The target is a DUF3630 family protein: MHFGLERYQLAPCSVVLSLSEFDFDRFPQWGEVLLAQLPATLIEAQLDGDLHSWLIDFEDCRLLLKAEHYSEAVWLEPIDPVQSQAVMDYLAQLFERGFHLVV

The starting nanobody, numbered sequentially along the chain: QVQLVESGGGLVQAGGSLRLSCAASGYIDSIYKMGWYRQAPGKERELVAGIYRLTGRTYYADSVKGRFTISRDNAKNTVYLQMNSLKPEDTAVYYCAAEGRTPSSTEYWGQGTQVTVSS

The predicted pose of the binder on its target:
């Protein structure tokens, strides 16, 4: 499973991911593997209808990892965009180079 | 297993400078940040400065902001603390520390290096 960068949007701040394959129902499985490989820690997981929202911690920055069913979109957004700018820049570059997920 | 080796401590006059080094070896991929702590006689160990492994973001205790600078050399797995405008109250044993990602994860500590600032 491969992740790339679809778009890095600065306002509002988001890192939109491209995936080689999208399976909304399997998000908890491949989401956990993604977090282990970044690495990042899962703080809280929420599923609201067709939207997964995972609160994660990456280098002491709180981010949301989101996946939406019908658009098949996956993205990261910061809780505090000002304090998270360096983390979001890093993550955008990481995914732009291509990120292989070992499942 | 991570080993941390500090160097660069010593005796210096107030207003002087020192540079501490901390070389890390072993299973360093488990580490998400490194930093410096200090402990003066009769006091609790306190944070001085830290640096995140992946992004290189830094943070400092208020008492050292503007005087101390933490940096890294990823090729050498080494973290540095440049200490300028030293004061007698900076006198302490300085410890290098490395932290893993989980709350119950391993903390690694160096042996400590003495810094003495004379007035």
């Amino acid at each position: 499973m491969h992740f790339g960068l679809e778009r890095y949007q600065l306002a509002p701040c988001s890192v939109v991911l491209s995936l080689s394959e999208f399976d909304f129902d399997r998000f908890p499985q491949w989401g956990e593997v993604l977090l282990a490989q970044l690495p990042a820690t899962l703080i809280e997981a929420q599923l609201d209808g067709d939207l997964h929202s995972w609160l994660i911690d990456f280098e002491d920055c709180r981010l949301l990892l989101k996946a939406e069913h019908y658009s098949e979109a996956v993205w990261l957004e910061p809780i505090d965009p000002v304090q998270s700018q360096a983390v979001m820049d890093y993550l955008a570059q990481l995914f732009e180079r291509g990120f292989h997920l070992v499942v | 297993q991570v080993q941390l080796v500090e160097s660069g401590g010593g005796l210096v006059q107030a207003g002087g400078s020192l540079r501490l080094s901390c070389a890390a070896s072993g299973y360093i991929d488990s580490i998400y940040k490194m930093g410096w702590y200090r402990q003066a006689p009769g006091k609790e160990r306190e944070l001085v400065a830290g640096i995140y492994r992946l992004t290189g973001r830094t943070y400092y205790a208020d008492s050292v902001k503007g005087r101390f600078t933490i940096s890294r050399d990823n090729a050498k797995n080494t973290v540095y603390l440049q200490m300028n405008s030293l004061k007698p109250e900076d006198t302490a044993v300085y410890y290098c520390a490395a932290e893993g990602r989980t709350p119950s994860s391993t903390e690694y500590w160096g042996q400590g290096t003495q810094v003495t600032v004379s007035s």

Every structure and outcome here comes from computation, and no affinity has been measured.

Q: In the first round, is R101W expected to enhance affinity or reduce it?

A: It is expected to reduce it sharply. The binder's R101, in CDR3, rests against target P39, and with tryptophan there the complex cannot be modelled reliably. A rigid, bulky ring may fit poorly where a flexible chain lay.

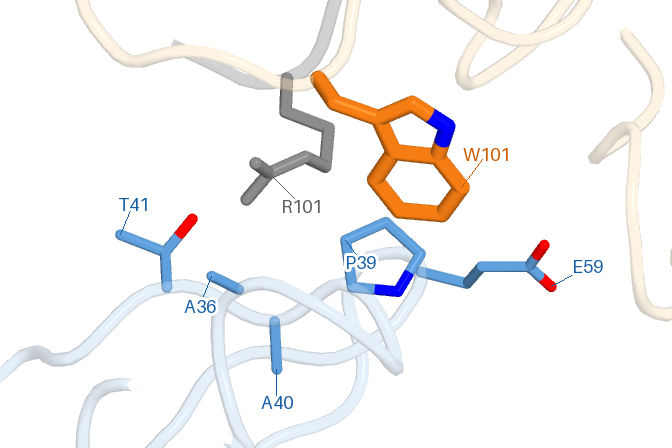
R101W laid onto the earlier pose near target P39, with the old side chain gray, the new one orange and target residues blue. In every panel, a dashed line is a polar contact in that particular model; the text goes by what most predictions agree on, which may be fewer bonds.

Q: What would you expect Y52R with L54R to do to binding?

A: Probably weaken it greatly. In CDR2, Y52 lies against target E59 and D60 and hydrogen-bonds to D60. L54 touches target F58 and Y90, and its backbone bonds to E59. Arginines might seem suited to these acids, yet no dependable pose emerges.

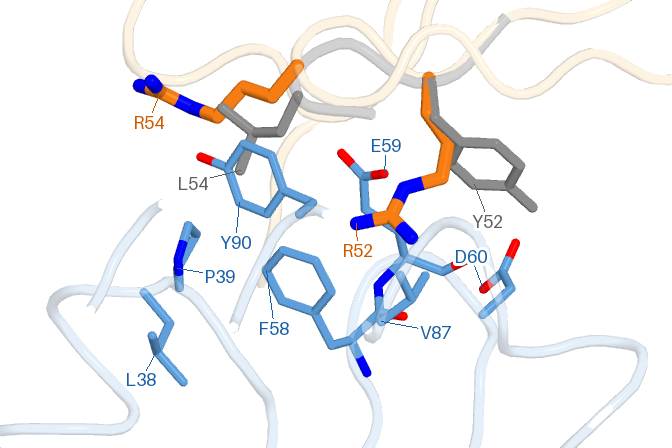
Y52R and L54R laid onto the earlier pose near target F58, E59, D60 and Y90.

Q: Give me a call on Y52F with L54T: keep, cut or indifferent?

A: Cut; predicted binding falls steeply. Phenylalanine lacks the hydroxyl that can bond to target D60, and threonine offers F58 and Y90 less nonpolar surface. Either could explain why the binder's placement becomes uncertain.

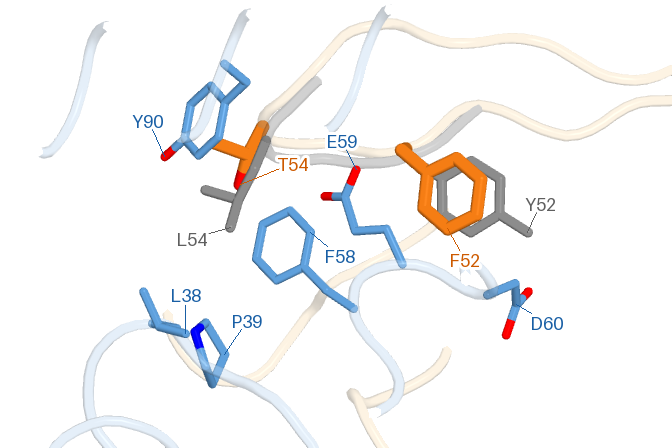
Y52F and L54T laid onto the earlier pose near target F58, D60 and Y90.

Q: Evaluate Y52L alone: better binder, worse or equivalent?

A: A far worse predicted binder, with no settled pose. Leucine has neither the ring nor the hydroxyl, suggesting that hydrophobic bulk is not enough beside target E59 and D60.

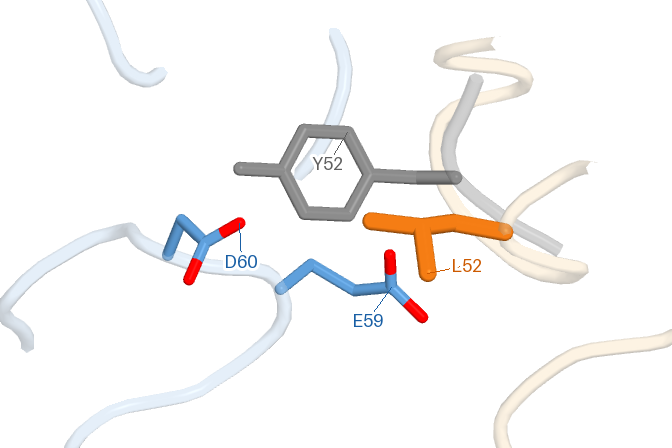
Y52L beside target E59 and D60.

Q: Is Y52R alone predicted to bind more weakly than the best design so far, or more strongly?

A: Much more weakly, by prediction, and the pose is again unreliable. Positive charge apparently cannot replace tyrosine's fit against target E59 and D60. The starting design still stands.

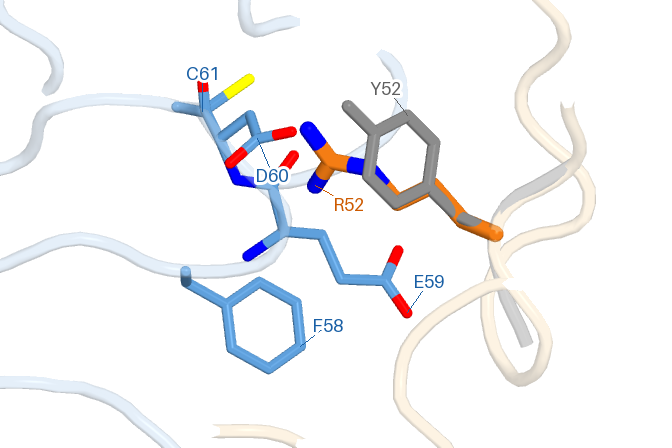
Y52R laid onto the earlier pose near target E59 and D60.

Q: Could you help me check whether L54E improves on the best design so far?

A: Yes, it is predicted to bind better, and it carries forward. Glutamate retains the contacts with target F58 and Y90 and the backbone bond to E59, while also touching P39 and resting against E59. The binder's T55 now meets F58 too. This broader contact may offset placing an acid near an acid.

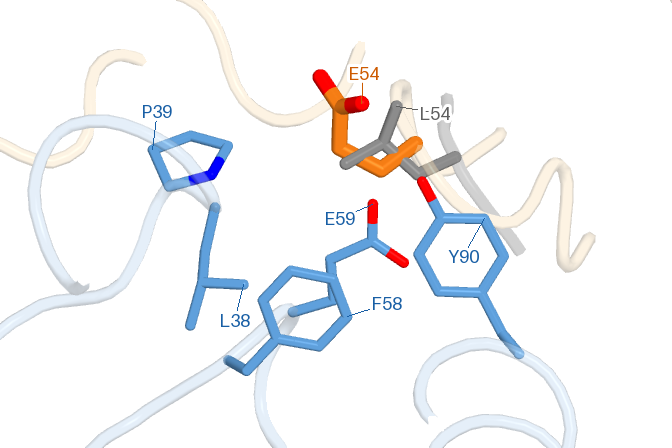
L54E among target P39, F58, E59 and Y90.

Q: Is Y32R with Y52H expected to enhance affinity or reduce it?

A: It is expected to reduce it severely. In the best design so far, both Y32, in CDR1, and Y52 touch target E59 and hydrogen-bond to D60. Replacing both leaves no trustworthy pose, and earlier rounds suggest that losing Y52 could suffice.

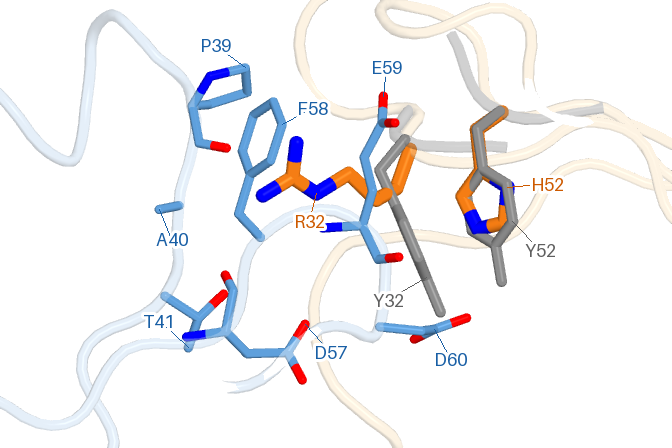
Y32R and Y52H laid onto the earlier pose near target E59 and D60.

Q: What would you expect Y32K with T55S to do to binding?

A: Probably strengthen it, so both mutations stay. K32 still lies against target E59 and D60, and trades tyrosine's hydrogen bond for a salt bridge to D60. S55 preserves threonine's hydrogen bonds to E59 and its contact with Y90, but fits less closely against F58 and E59. The binder's E99 also comes near D60, a like charge. The salt bridge is a plausible source of the gain, though this round cannot separate the mutations.

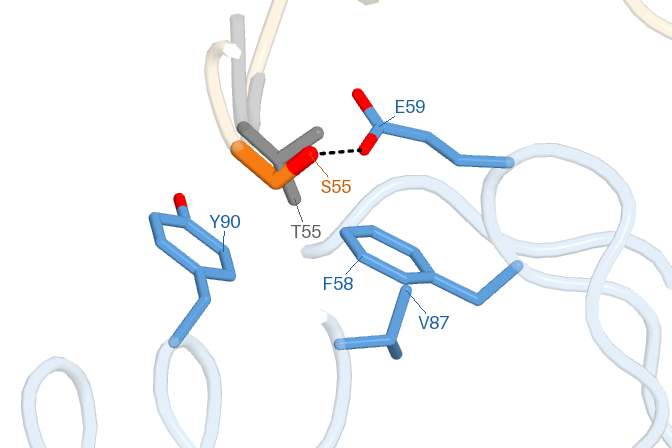
T55S near target F58, E59, V87 and Y90.

Q: Your call on E54L with T102E: keep, cut or indifferent?

A: Keep; predicted binding improves, making this the best design so far. The restored leucine gives up target P39 but touches Y90 along with F58 and E59. The binder's R53 gains a backbone bond to E59, S55 shifts from Y90 to V87, and R57 from V87 to C61.

In CDR3, T102 only grazed target T41, whereas E102 sits near D57 and D60, where repulsion would be expected. Since leucine lost to glutamate earlier, the contacts do not readily explain this gain, and neither mutation can claim it alone.

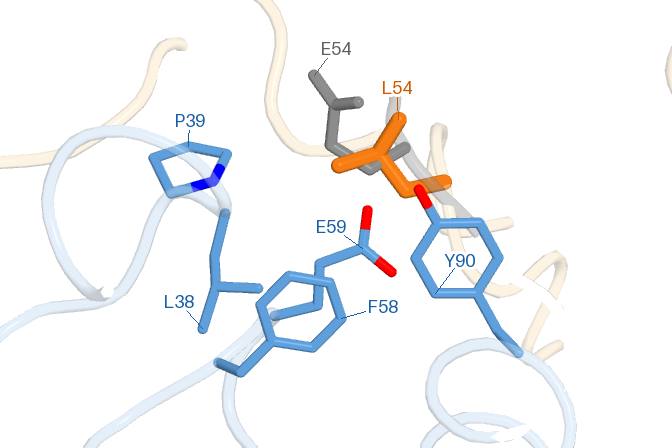
E54L among target P39, F58, E59 and Y90.

Q: Evaluate S55K: better binder, worse or equivalent?

A: Far worse, by prediction. S55 hydrogen-bonds to target E59 through both backbone and side chain, and touches V87 on a helix. With lysine, the binder finds no convincing position, perhaps because the site suits a short hydroxyl side chain.

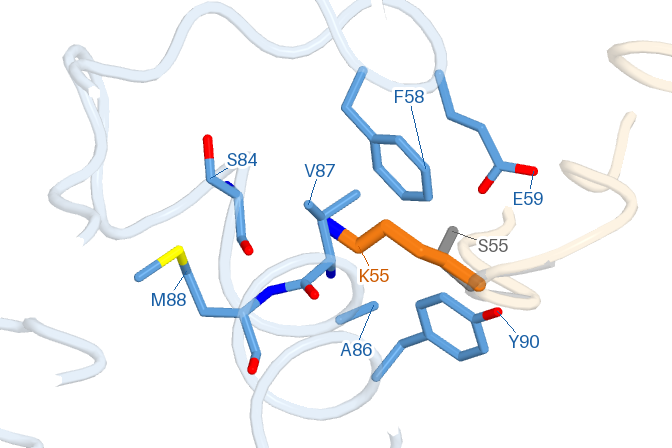
S55K laid onto the earlier pose near target E59, V87 and Y90.

Q: Would L54S with S55D be expected to bind more weakly than the best design so far, or more strongly?

A: Much more weakly, the model predicts. S54 still touches target F58 and Y90 and adds a hydrogen bond to E59. D55, however, loses serine's bonds to E59 and sets a negative charge beside it, while moving from V87 to A86 and Y90. The binder's R53 loses its bond to E59, and R57 leaves C61. A new salt bridge from R101 to E59 apparently cannot make up for the disturbed CDR2.

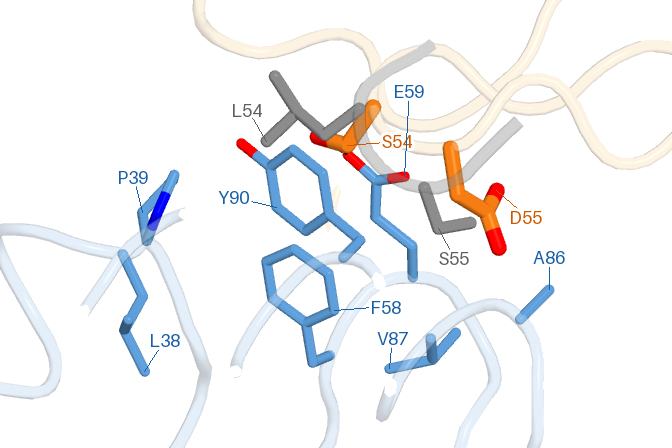
L54S and S55D near target F58, E59, A86 and Y90.

Q: Could you check whether Y52N with R101F improves on the best design so far?

A: No, it is predicted to be far poorer, with no credible pose. Asparagine may be too short to copy Y52's bond to target D60, and phenylalanine again puts a ring by P39. Both positions have proved sensitive on their own, so either could be responsible.

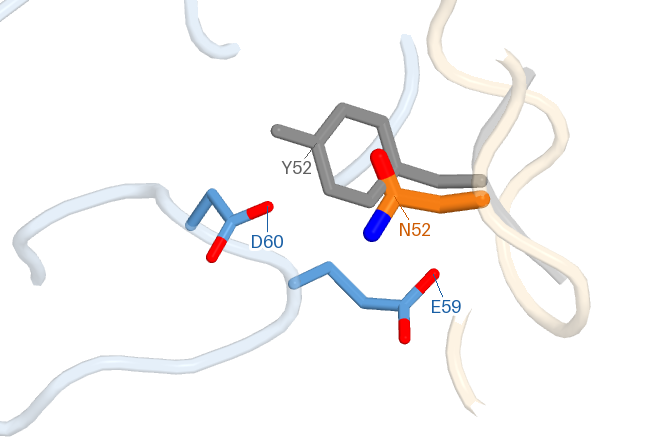
Y52N beside target E59 and D60.

Q: Is L54W expected to enhance affinity or reduce it?

A: It is expected to reduce it. Tryptophan retains leucine's contacts and adds target P39, but its neighbours shift. The binder's K32 loses contact with E59, R53 loses its backbone bond there, and S55 moves from V87 to Y90. The large ring may cost more around E59 than it gains elsewhere.

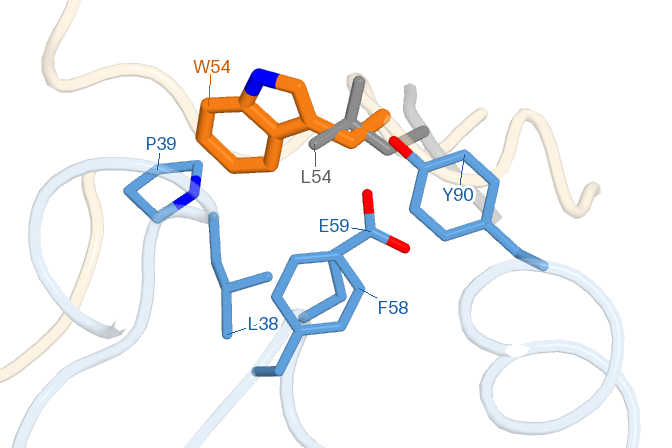
L54W among target P39, F58, E59 and Y90.

Q: What would you expect Y52S with G56S to do to binding?

A: Probably weaken it badly, and the pose becomes uncertain. Serine at 52 has a hydroxyl but little of tyrosine's reach toward target D60. G56 only brushes E59, and the effect of adding a side chain there cannot be separated out.

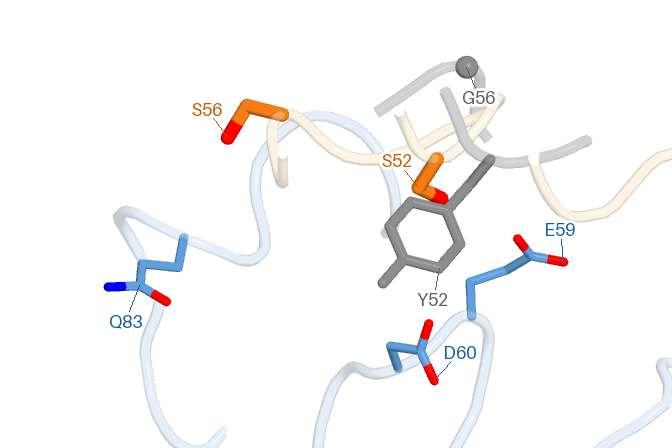
Y52S and G56S near target E59, D60 and Q83.

Q: And your call on Y52S with E102D: keep, cut or indifferent?

A: Cut; predicted binding drops heavily, again without a reliable pose. Aspartate retains the negative charge that E102 held near target D57 and D60, so losing Y52's ring and hydrogen bond seems the likelier cause.

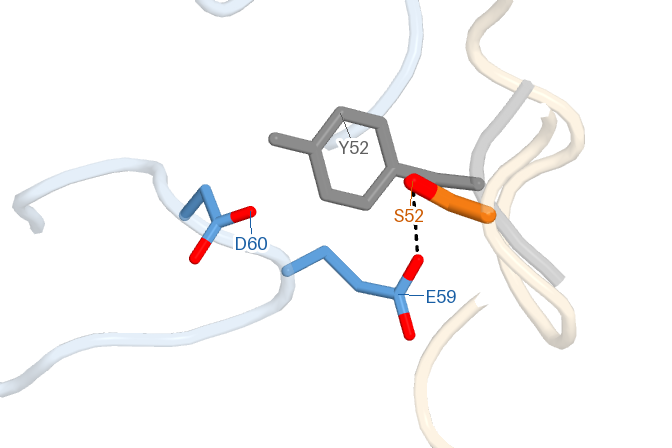
Y52S beside target E59 and D60.

Q: Evaluate Y52L with L54F: better binder, worse or equivalent?

A: A much worse binder in the model. L52 still touches target E59 but loses D60 entirely, and F54 trades F58 for P39. The binder's R57 moves its hydrogen bond from the backbone of E59 to that of Q83, and K32 slips off E59. The grip on this acidic loop appears to loosen.

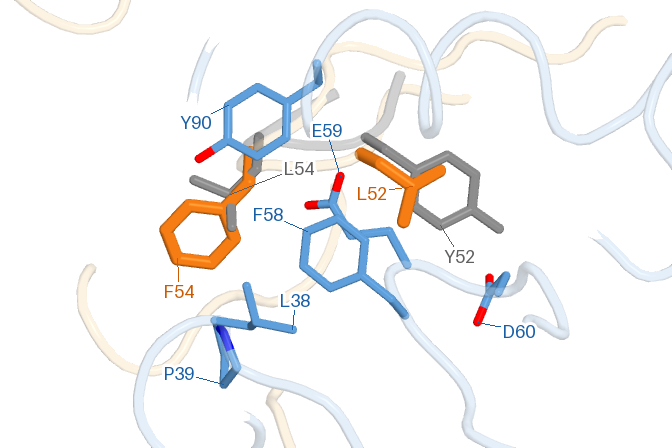
Y52L and L54F near target P39, F58, E59 and D60.

Q: Is K32N predicted to bind more weakly than the best design so far, or more strongly?

A: More weakly, as computed. Short, neutral asparagine loses the salt bridge to target D60 and only skims E59. The binder's E102 is no longer close to D57 and D60, but any relief of repulsion seems too small to compensate. Lysine stays.

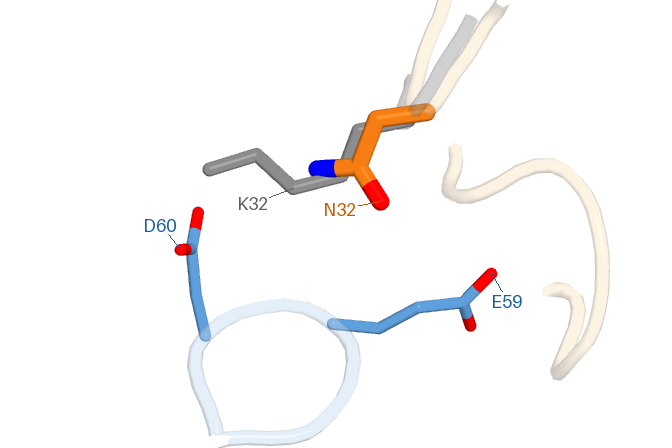
K32N beside target E59 and D60.

The best design overall carries Y32K, T55S and T102E, with position 54 back at leucine. It has a confidently modelled interface and is predicted to bind far better than the start.

Its sequence is: QVQLVESGGGLVQAGGSLRLSCAASGYIDSIKKMGWYRQAPGKERELVAGIYRLSGRTYYADSVKGRFTISRDNAKNTVYLQMNSLKPEDTAVYYCAAEGREPSSTEYWGQGTQVTVSS

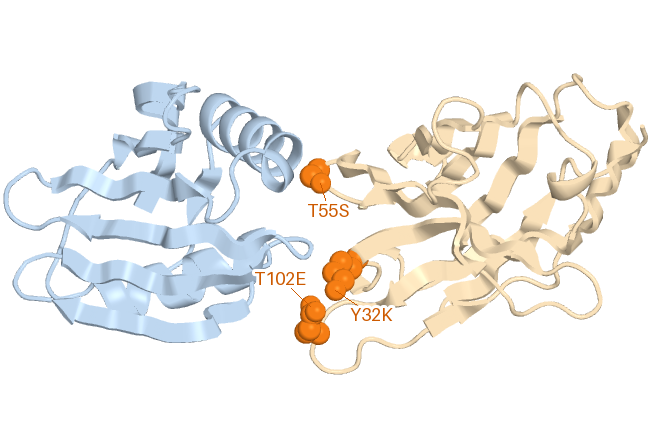
The final complex, with the target pale blue, the binder pale orange and side chains that differ from the start as orange spheres.

The predictions favor a binder built around the target's acidic loop at E59 and D60. For D60, they favor lysines at binder positions 32 and 33 to form salt bridges, and tyrosine at 52, where every variant with a replacement fares far worse. E59 is held by CDR2, through the backbones of 53 to 55, a small hydroxyl side chain at 55, and R57's bond to the target backbone.

Position 54 suits a medium-sized side chain against target F58 and Y90, either leucine or glutamate depending on its surroundings. R101 is best left against P39, while E102 belongs to the best design without being shown to help alone.

The predictions argue against large rings at 54 or 101, charge at 55, and asparagine at 32. Even on this acidic surface, positive charge appears to help only where the side chain also fits.